# Fitting a helical minibinder to KLLA0F16731p

An aspartate projects from a helix of the Kluyveromyces protein KLLA0F16731p, placing a negative charge beside a run of hydrophobic side chains. This protein is our target, and the binder is an 80-residue design with two helices. All structures and binding effects described here are computed, and none is measured.

Target sequence: MTTSTADKMLKTLFVSLLDKNDRPLLVHAMDTESSQLEIKYNVLSNLALDYFGETTKGNMDAPPFYLFEMHEIVVYGEYLGQKGLKIVIGFNMREDDAIVPFFQKVKLYYLKSVINPFNDDWINQIRHKLDTLQLD

Starting binder: SRSGWTRREREEIERLKRELRELIVLMEKMMRKIAREIRALKARRGRSEAVRRAIAELEKRYERKERAAEYARSVIEAFS

Computed backbone of the complex, before any changes:
């Protein structure tokens, strides 16, 4: 009854932003119908923090960095800038090159948002852009 | 239950609970390793500033795992 093993397409499962103190600013599940998944993604984002140090030493000419895979979620991370922000994104498969454009988009969303003087508003702006990107 | 969950939704919830239990086991294993590292550093004669900073960082990592595990347990309990 197995039809195919090659039908899987790269899909973003969650996006997390953590501040310099490793507190989550945003944990966003790309599937908006399953808020329970944000719980798992929050835990995975916490785990990701322990992997940043080792990965950045060994293979890190080109962020974003592969961190780990668990429960069919492949997690990558990248440090952002002088403010110590961390981006953690989970995907449904390992694609070291294909995930780069999505990280670039998330970085752009963040950078454009930080000129906004209201912190709570920039988080919602990023959330809205992520929802729109998924629909596109 | 009175939630009105469908059969498919119940199956998804049970899968989430199982995955959370596995993550809790992993986090507790990591916490035990961190605790051993802290004990080893505290057992050193004369602690430099670098050693003190290393202990403080390990303690923060331990606390993060502890909070995440407790959060995951509370979710499992809420869906029981």
């Amino acid at each position: 009854m197995t039809t195919s093993t090659a039908d899987k397409m790269l899909k973003t499962l969650f996006v997390s932003l953590l501040d310099k103190n490793d507190r989550p600013l945003l944990v966003h599940a790309m599937d908006t119908e399953s808020s329970q998944l944000e719980i798992k993604y929050n835990v995975l984002s916490n785990l990701a923090l322990d992997y940043f140090g080792e990965t950045t030493k060994g293979n890190m000419d080109a962020p974003p960095f592969y961190l780990f895979e668990m429960h069919e979620i492949v997690v990558y991370g990248e440090y952002l800038g002088q403010k110590g922000l961390k981006i953690v994104i989970g995907f449904n498969m390992r694609e070291d090159d294909a995930i780069v454009p999505f990280f670039q988009k998330v970085k752009l969303y963040y950078l454009k948002s930080v000129i906004n003087p209201f912190n709570d508003d920039w988080i919602n702006q990023i959330r809205h852009k992520l929802d729109t990107l998924q629909l596109d | 239950s009175r939630s009105g969950w469908t059969r498919r939704e119940r199956e998804e919830i049970e899968r989430l609970k199982r995955e959370l239990r596995e993550l809790i086991v992993l986090m507790e294993k990591m916490m035990r390793k961190i605790a051993r590292e802290i004990r080893a550093l505290k057992a050193r004669r004369g602690r430099s500033e670098a050693v003190r900073r290393a202990i403080a960082e390990l303690e923060k990592r331990y606390e993060r795992k502890e909070r995440a595990a407790e959060y995951a347990r509370s979710v499992i309990e809420a869906f029981s």

Each step mutates the best binder so far, called the reference, and is compared with it. Mutations come in pairs, so an outcome belongs to both together.

## The surface around target Ile39 and Lys40

Step 1 makes L20I and F79L. What they do, basically, is reduce predicted binding. Binder position 20, in helix 1, now branches closer to the backbone, and position 79, in helix 2, loses its aromatic ring. Neither design can be placed reliably on the target, so contacts cannot explain the result. The starting binder remains the reference.

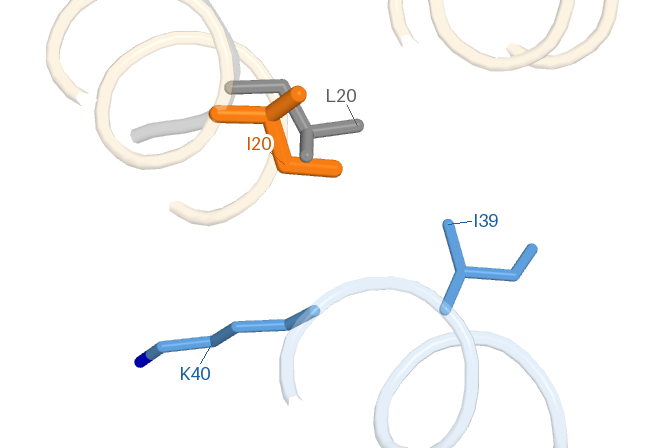
L20I with target Ile39 and Lys40, showing the old side chain in gray, the new one in orange and target residues in blue. Each close-up shows one of several predicted models, with close polar atoms joined by dashes; the description keeps to bonds found in a majority of the models.

Step 2 makes E19D and V75A. Basically, they push predicted binding sharply upward. The binder now takes up a defined position. Its Asp19, in helix 1, forms a salt bridge with target Lys40 and rests against target His71, while its Ala75, in helix 2, meets target Ile39. Both side chains are smaller than before, which may let the helices settle closer to the target. This design becomes the reference.

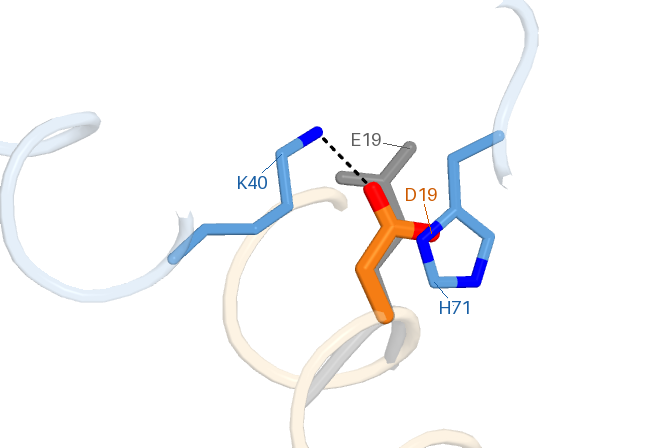
E19D with target Lys40 and His71.

## Along the target helix, from Asp50 to Gln36

Step 3 makes I34Y and V51A. The note on this binder: it is predicted to bind the target better. Ile34, in helix 1, has no lasting contact, whereas the longer Tyr34 hydrogen-bonds to target Asp50. Binder Arg61 and Lys65 also gain packing against target Asp50 and Asn46, respectively. Position 51, in helix 2, makes no steady contact in either form, so the tyrosine is the likelier contributor, though this is untested. Both mutations are carried forward.

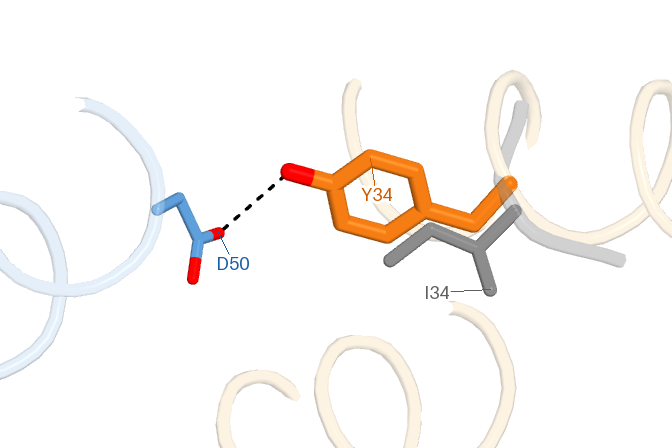
I34Y with target Asp50.

Step 4 makes W5S and M27W. What this pair does is cut predicted binding severely. In the reference, Trp5, in a binder loop, only grazes target Gln36, and Met27, in helix 1, lies against target Val43. The variant has no dependable placement. A rigid indole may not fit where flexible methionine does, and the reference stands.

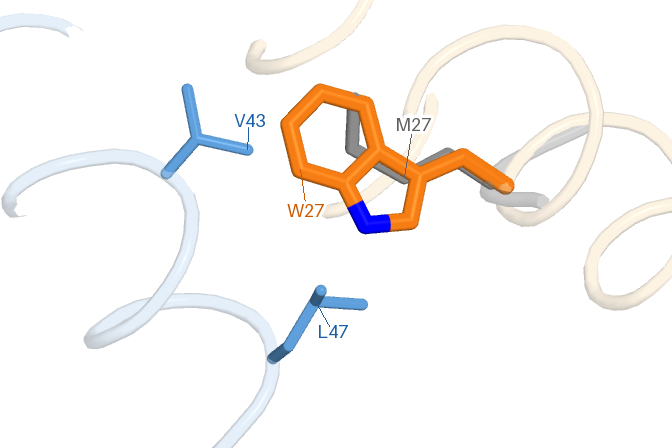
M27W laid onto the reference pose, with target Val43 and Leu47.

Step 5 makes L16Y and D19Q, both in helix 1. They push predicted binding far downward. Leu16 touches target Gln36 and Lys40; Tyr16 adds a hydrogen bond to the backbone of the first but leaves the second. Neutral Gln19 trades the salt bridge to target Lys40 for a hydrogen bond. Binder Leu20 and Phe79 also lose target Ile39, and a new salt bridge from binder Lys33 to target Glu54 apparently cannot compensate. Neither mutation is kept.

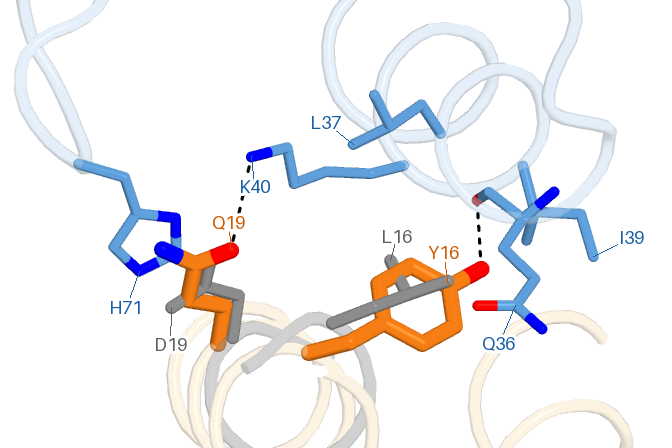
L16Y and D19Q with target Gln36, Leu37, Ile39, Lys40 and His71.

Step 6 makes Y34R and R61Y. The verdict on this binder: it is expected to bind far worse. Arg34 makes no stable contact, while Tyr61, in helix 2, takes over hydrogen bonding to target Asp50. Binder Lys60 loses its salt bridge to target Asp22, and binder Arg64 loses target Asn46 and Leu49. Supplying the tyrosine from the other helix seems to unsettle its neighbors, and the pair is dropped.

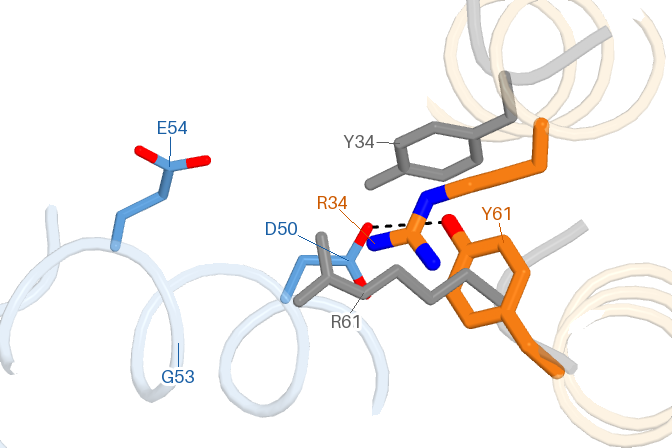
R61Y and Y34R with target Asp50, Gly53 and Glu54.

## The hydrophobic patch and its borders

Step 7 makes L23K and R61W. What they do, basically, is weaken predicted binding greatly. Leu23, in helix 1, nestles among target Lys40, Val43, Leu44, Met70 and His71, and binder Arg61 lies against target Asp50. The variant finds no clear position. Burying a charge among mostly nonpolar groups is a plausible cost, although the bulky tryptophan may also interfere. The reference is unchanged.

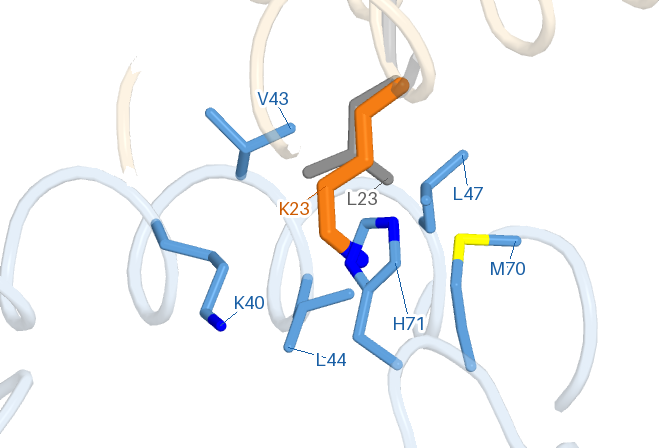
L23K laid onto the reference pose, with target Lys40, Val43, Leu44, Leu47, Met70 and His71.

Step 8 makes K65M and Y71R, both in helix 2. Basically, they send predicted binding steeply down. Met65 still touches target Leu47, but without lysine's amino group it loses the salt bridge to target Asp50 and the hydrogen bond to target Asn46. Tyr71 covers target Ile39, Asn42 and Val43, whereas Arg71 merely brushes the asparagine. Either loss could account for the decline, and both mutations are discarded.

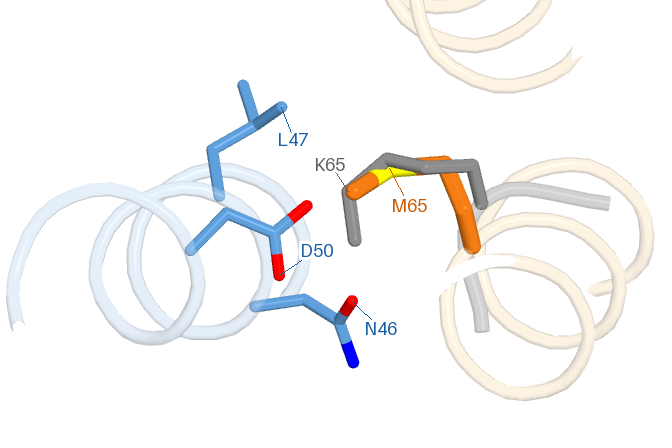
K65M with target Asn46, Leu47 and Asp50.

Step 9 makes L16F and L23F. The note here: the binder is modelled as binding much worse. Phe16 exchanges target Lys40 for Ile39, while Phe23 keeps all of leucine's partners and adds target Leu47. However, binder Leu20, Arg61 and Lys65 each lose some packing. The larger rings may gain local contact by holding other parts of the binder away. Both leucines stay.

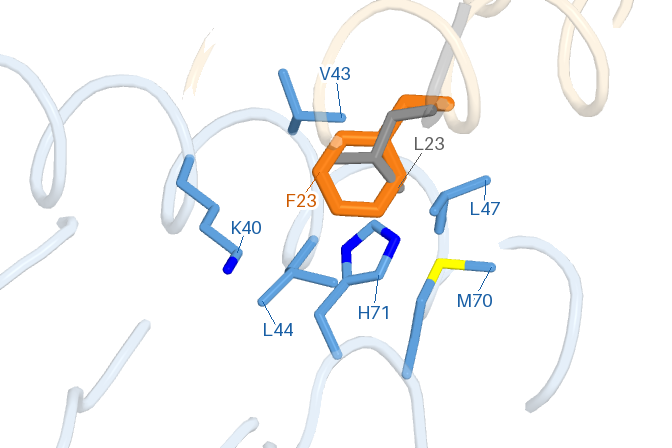
L23F with target Lys40, Val43, Leu44, Leu47, Met70 and His71.

Step 10 makes L20F and L26A in helix 1. What these do is lower predicted binding by a wide margin. Phe20 meets target Ile39 and Lys40 just as leucine does, while the short Ala26 keeps target Leu47 but no longer reaches target Met70. Contacts shift elsewhere too, and binder Lys60 loses its salt bridge. Extra bulk at one spot and a gap at another may tilt the binder. The pair is set aside.

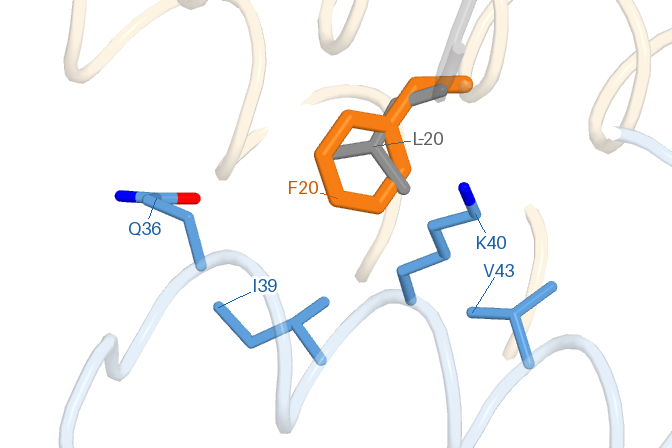
L20F with target Gln36, Ile39, Lys40 and Val43.

Step 11 makes L16K and E22D in helix 1. They drive predicted binding far down. Lys16 only skims target Ser34 and Gln36, and binder Leu20 and Phe79 lose target Lys40 and Ile39, respectively. Asp22 retains glutamate's hydrogen bond to target His71, so suspicion falls on the lysine, which gives up leucine's packing and brings a like charge near target Lys40. The reference holds.

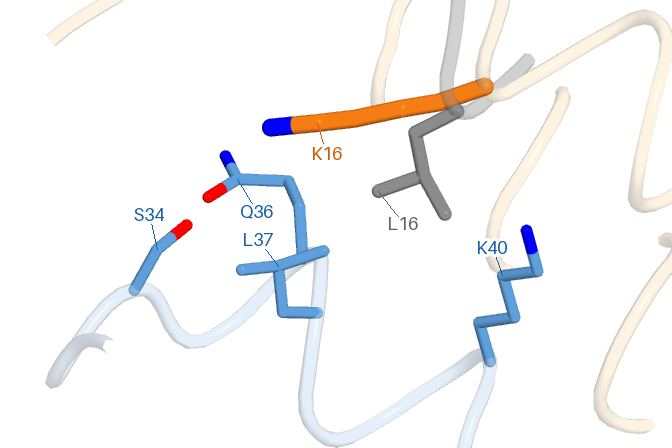
L16K with target Ser34, Gln36, Leu37 and Lys40.

## The acidic edge at target Asp22 and Asp50

Step 12 makes M30K and R64E. The verdict: this binder is predicted to bind about as well as the reference. Lys30, in helix 1, keeps methionine's contacts with target Leu47 and Asp50 and adds a salt bridge to the latter. Glu64, in helix 2, replaces arginine's salt bridges to target Asp22 and Asp50 with a negative charge close to both. Gain and loss may cancel, and neither mutation is adopted.

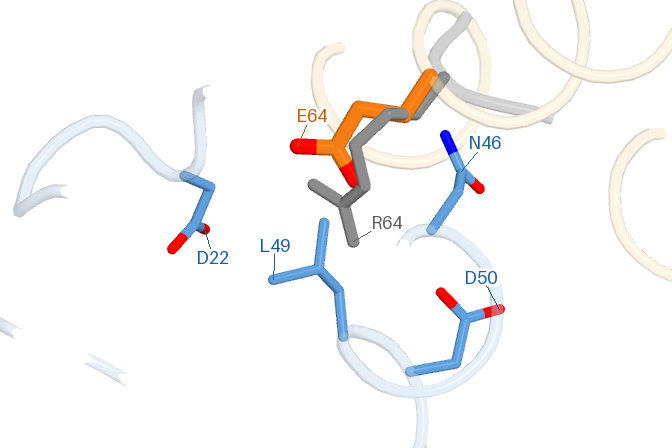
R64E with target Asp22, Asn46, Leu49 and Asp50.

## The face of binder helix 1

Step 13 makes L23V and M27Y. What they do, basically, is reduce predicted binding drastically. The variant cannot be positioned with confidence, so its contacts are unknown. Valine may underfill the patch around target Leu44 and Met70, while tyrosine may crowd target Val43, as suggested for tryptophan. The reference stays.

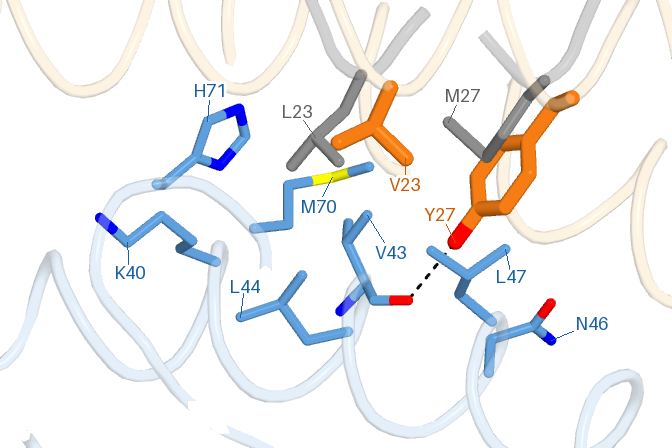
L23V and M27Y with target residues including Val43, Leu44, Leu47 and Met70.

Step 14 makes L16H and L20V. Basically, they push predicted binding downward. His16 hydrogen-bonds to the backbone of target Gln36 and touches target Leu37, while the smaller Val20 retains target Ile39 and Lys40. Like tyrosine, phenylalanine and lysine at position 16, histidine loses leucine's contact with target Lys40, which suggests that this contact matters. The pair is not kept.

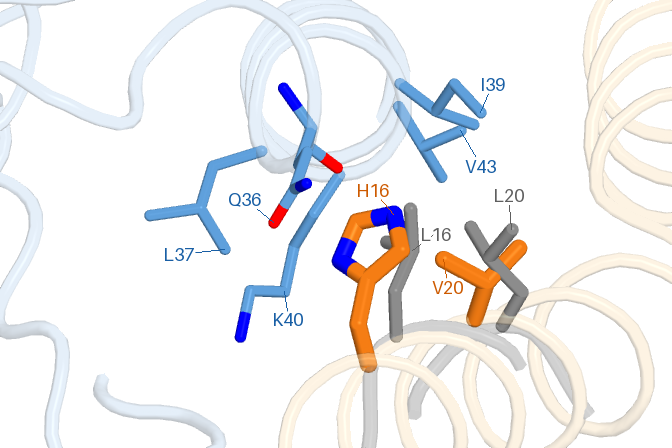
L16H and L20V with target Gln36, Leu37, Ile39, Lys40 and Val43.

Step 15 makes D19F and M27R. The note on this binder: it is expected to bind far worse. No trustworthy placement emerges. Phenylalanine cannot reproduce aspartate's salt bridge to target Lys40, and arginine would bring a larger, charged group to the nonpolar target Val43. Either could be responsible, and neither is carried forward.

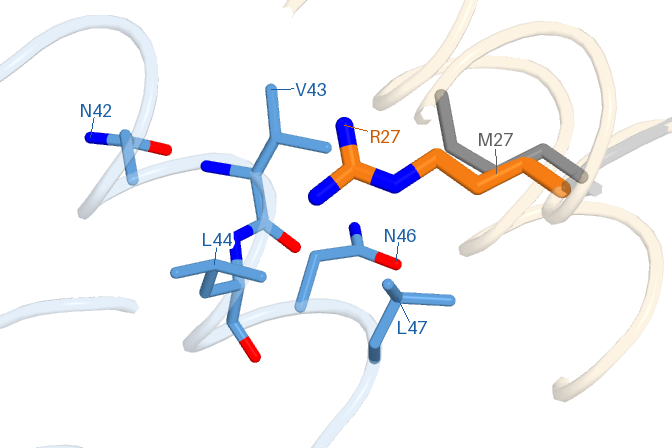
M27R laid onto the reference pose, with target Asn42, Val43, Leu44, Asn46 and Leu47.

## Polar contacts at target His71 and Asn46

Step 16 makes E22D and K65R. What they do is leave predicted binding roughly as it was. Asp22 preserves the hydrogen bond to target His71, and Arg65 preserves lysine's links to target Asn46, Leu47 and Asp50. Arg65 also bonds to the backbone of target Asn46, but binder Arg64 loses its bond to that residue and binder Leu26 loses target Leu47. Keeping both charges seems to keep the essential interactions, and the reference is retained.

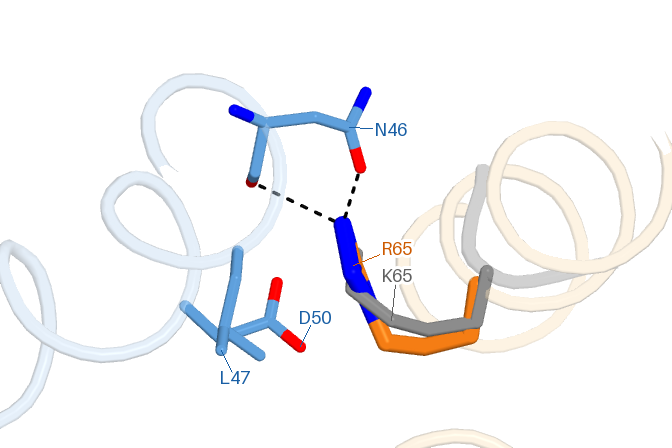
K65R with target Asn46, Leu47 and Asp50.

## The whole interface

The best design is the one from step 3, carrying E19D, I34Y, V51A and V75A. It is predicted to bind far better than the start, with a confidently modelled interface.

Final binder: SRSGWTRREREEIERLKRDLRELIVLMEKMMRKYAREIRALKARRGRSEAARRAIAELEKRYERKERAAEYARSAIEAFS

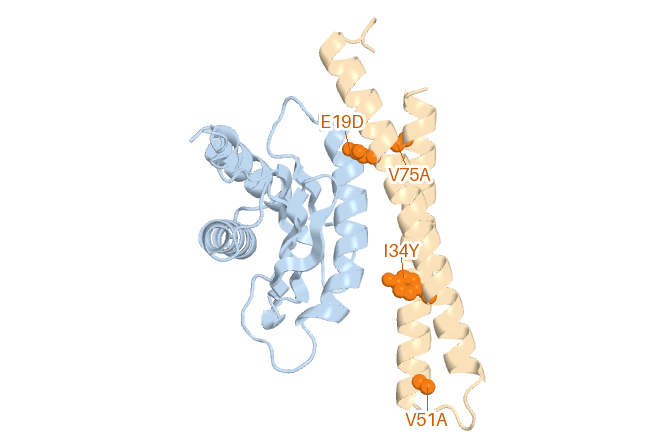
The final complex, with the target in pale blue, the binder in pale orange and the side chains that differ from the start as orange spheres.

The predictions favor medium-sized nonpolar side chains along binder helix 1. Leu23 sits at the center, Leu16 and Leu20 lie against target Lys40, and Leu26, Met27 and Met30 cover the area of target Val43, Leu47 and Met70. From binder helix 2, a small Ala75 and the aromatic Tyr71 and Phe79 surround target Ile39.

Around this core, the predictions favor complementary polar groups: Asp19 for target Lys40, an acid at 22 for target His71, and Tyr34 plus lysine or arginine at 65 for target Asp50. Binder Lys60 and Arg64 pair with target Asp22, though reversing the charge at 64 is tolerated alongside M30K.

With the caution that every mutation has a partner, the predictions argue against rings or positive charges at binder positions 16, 23 and 27, against resizing Leu20 or shortening Leu23 and Leu26, and against removing the charges at 19 and 65. A new contact is best judged together with what the rest of the interface loses.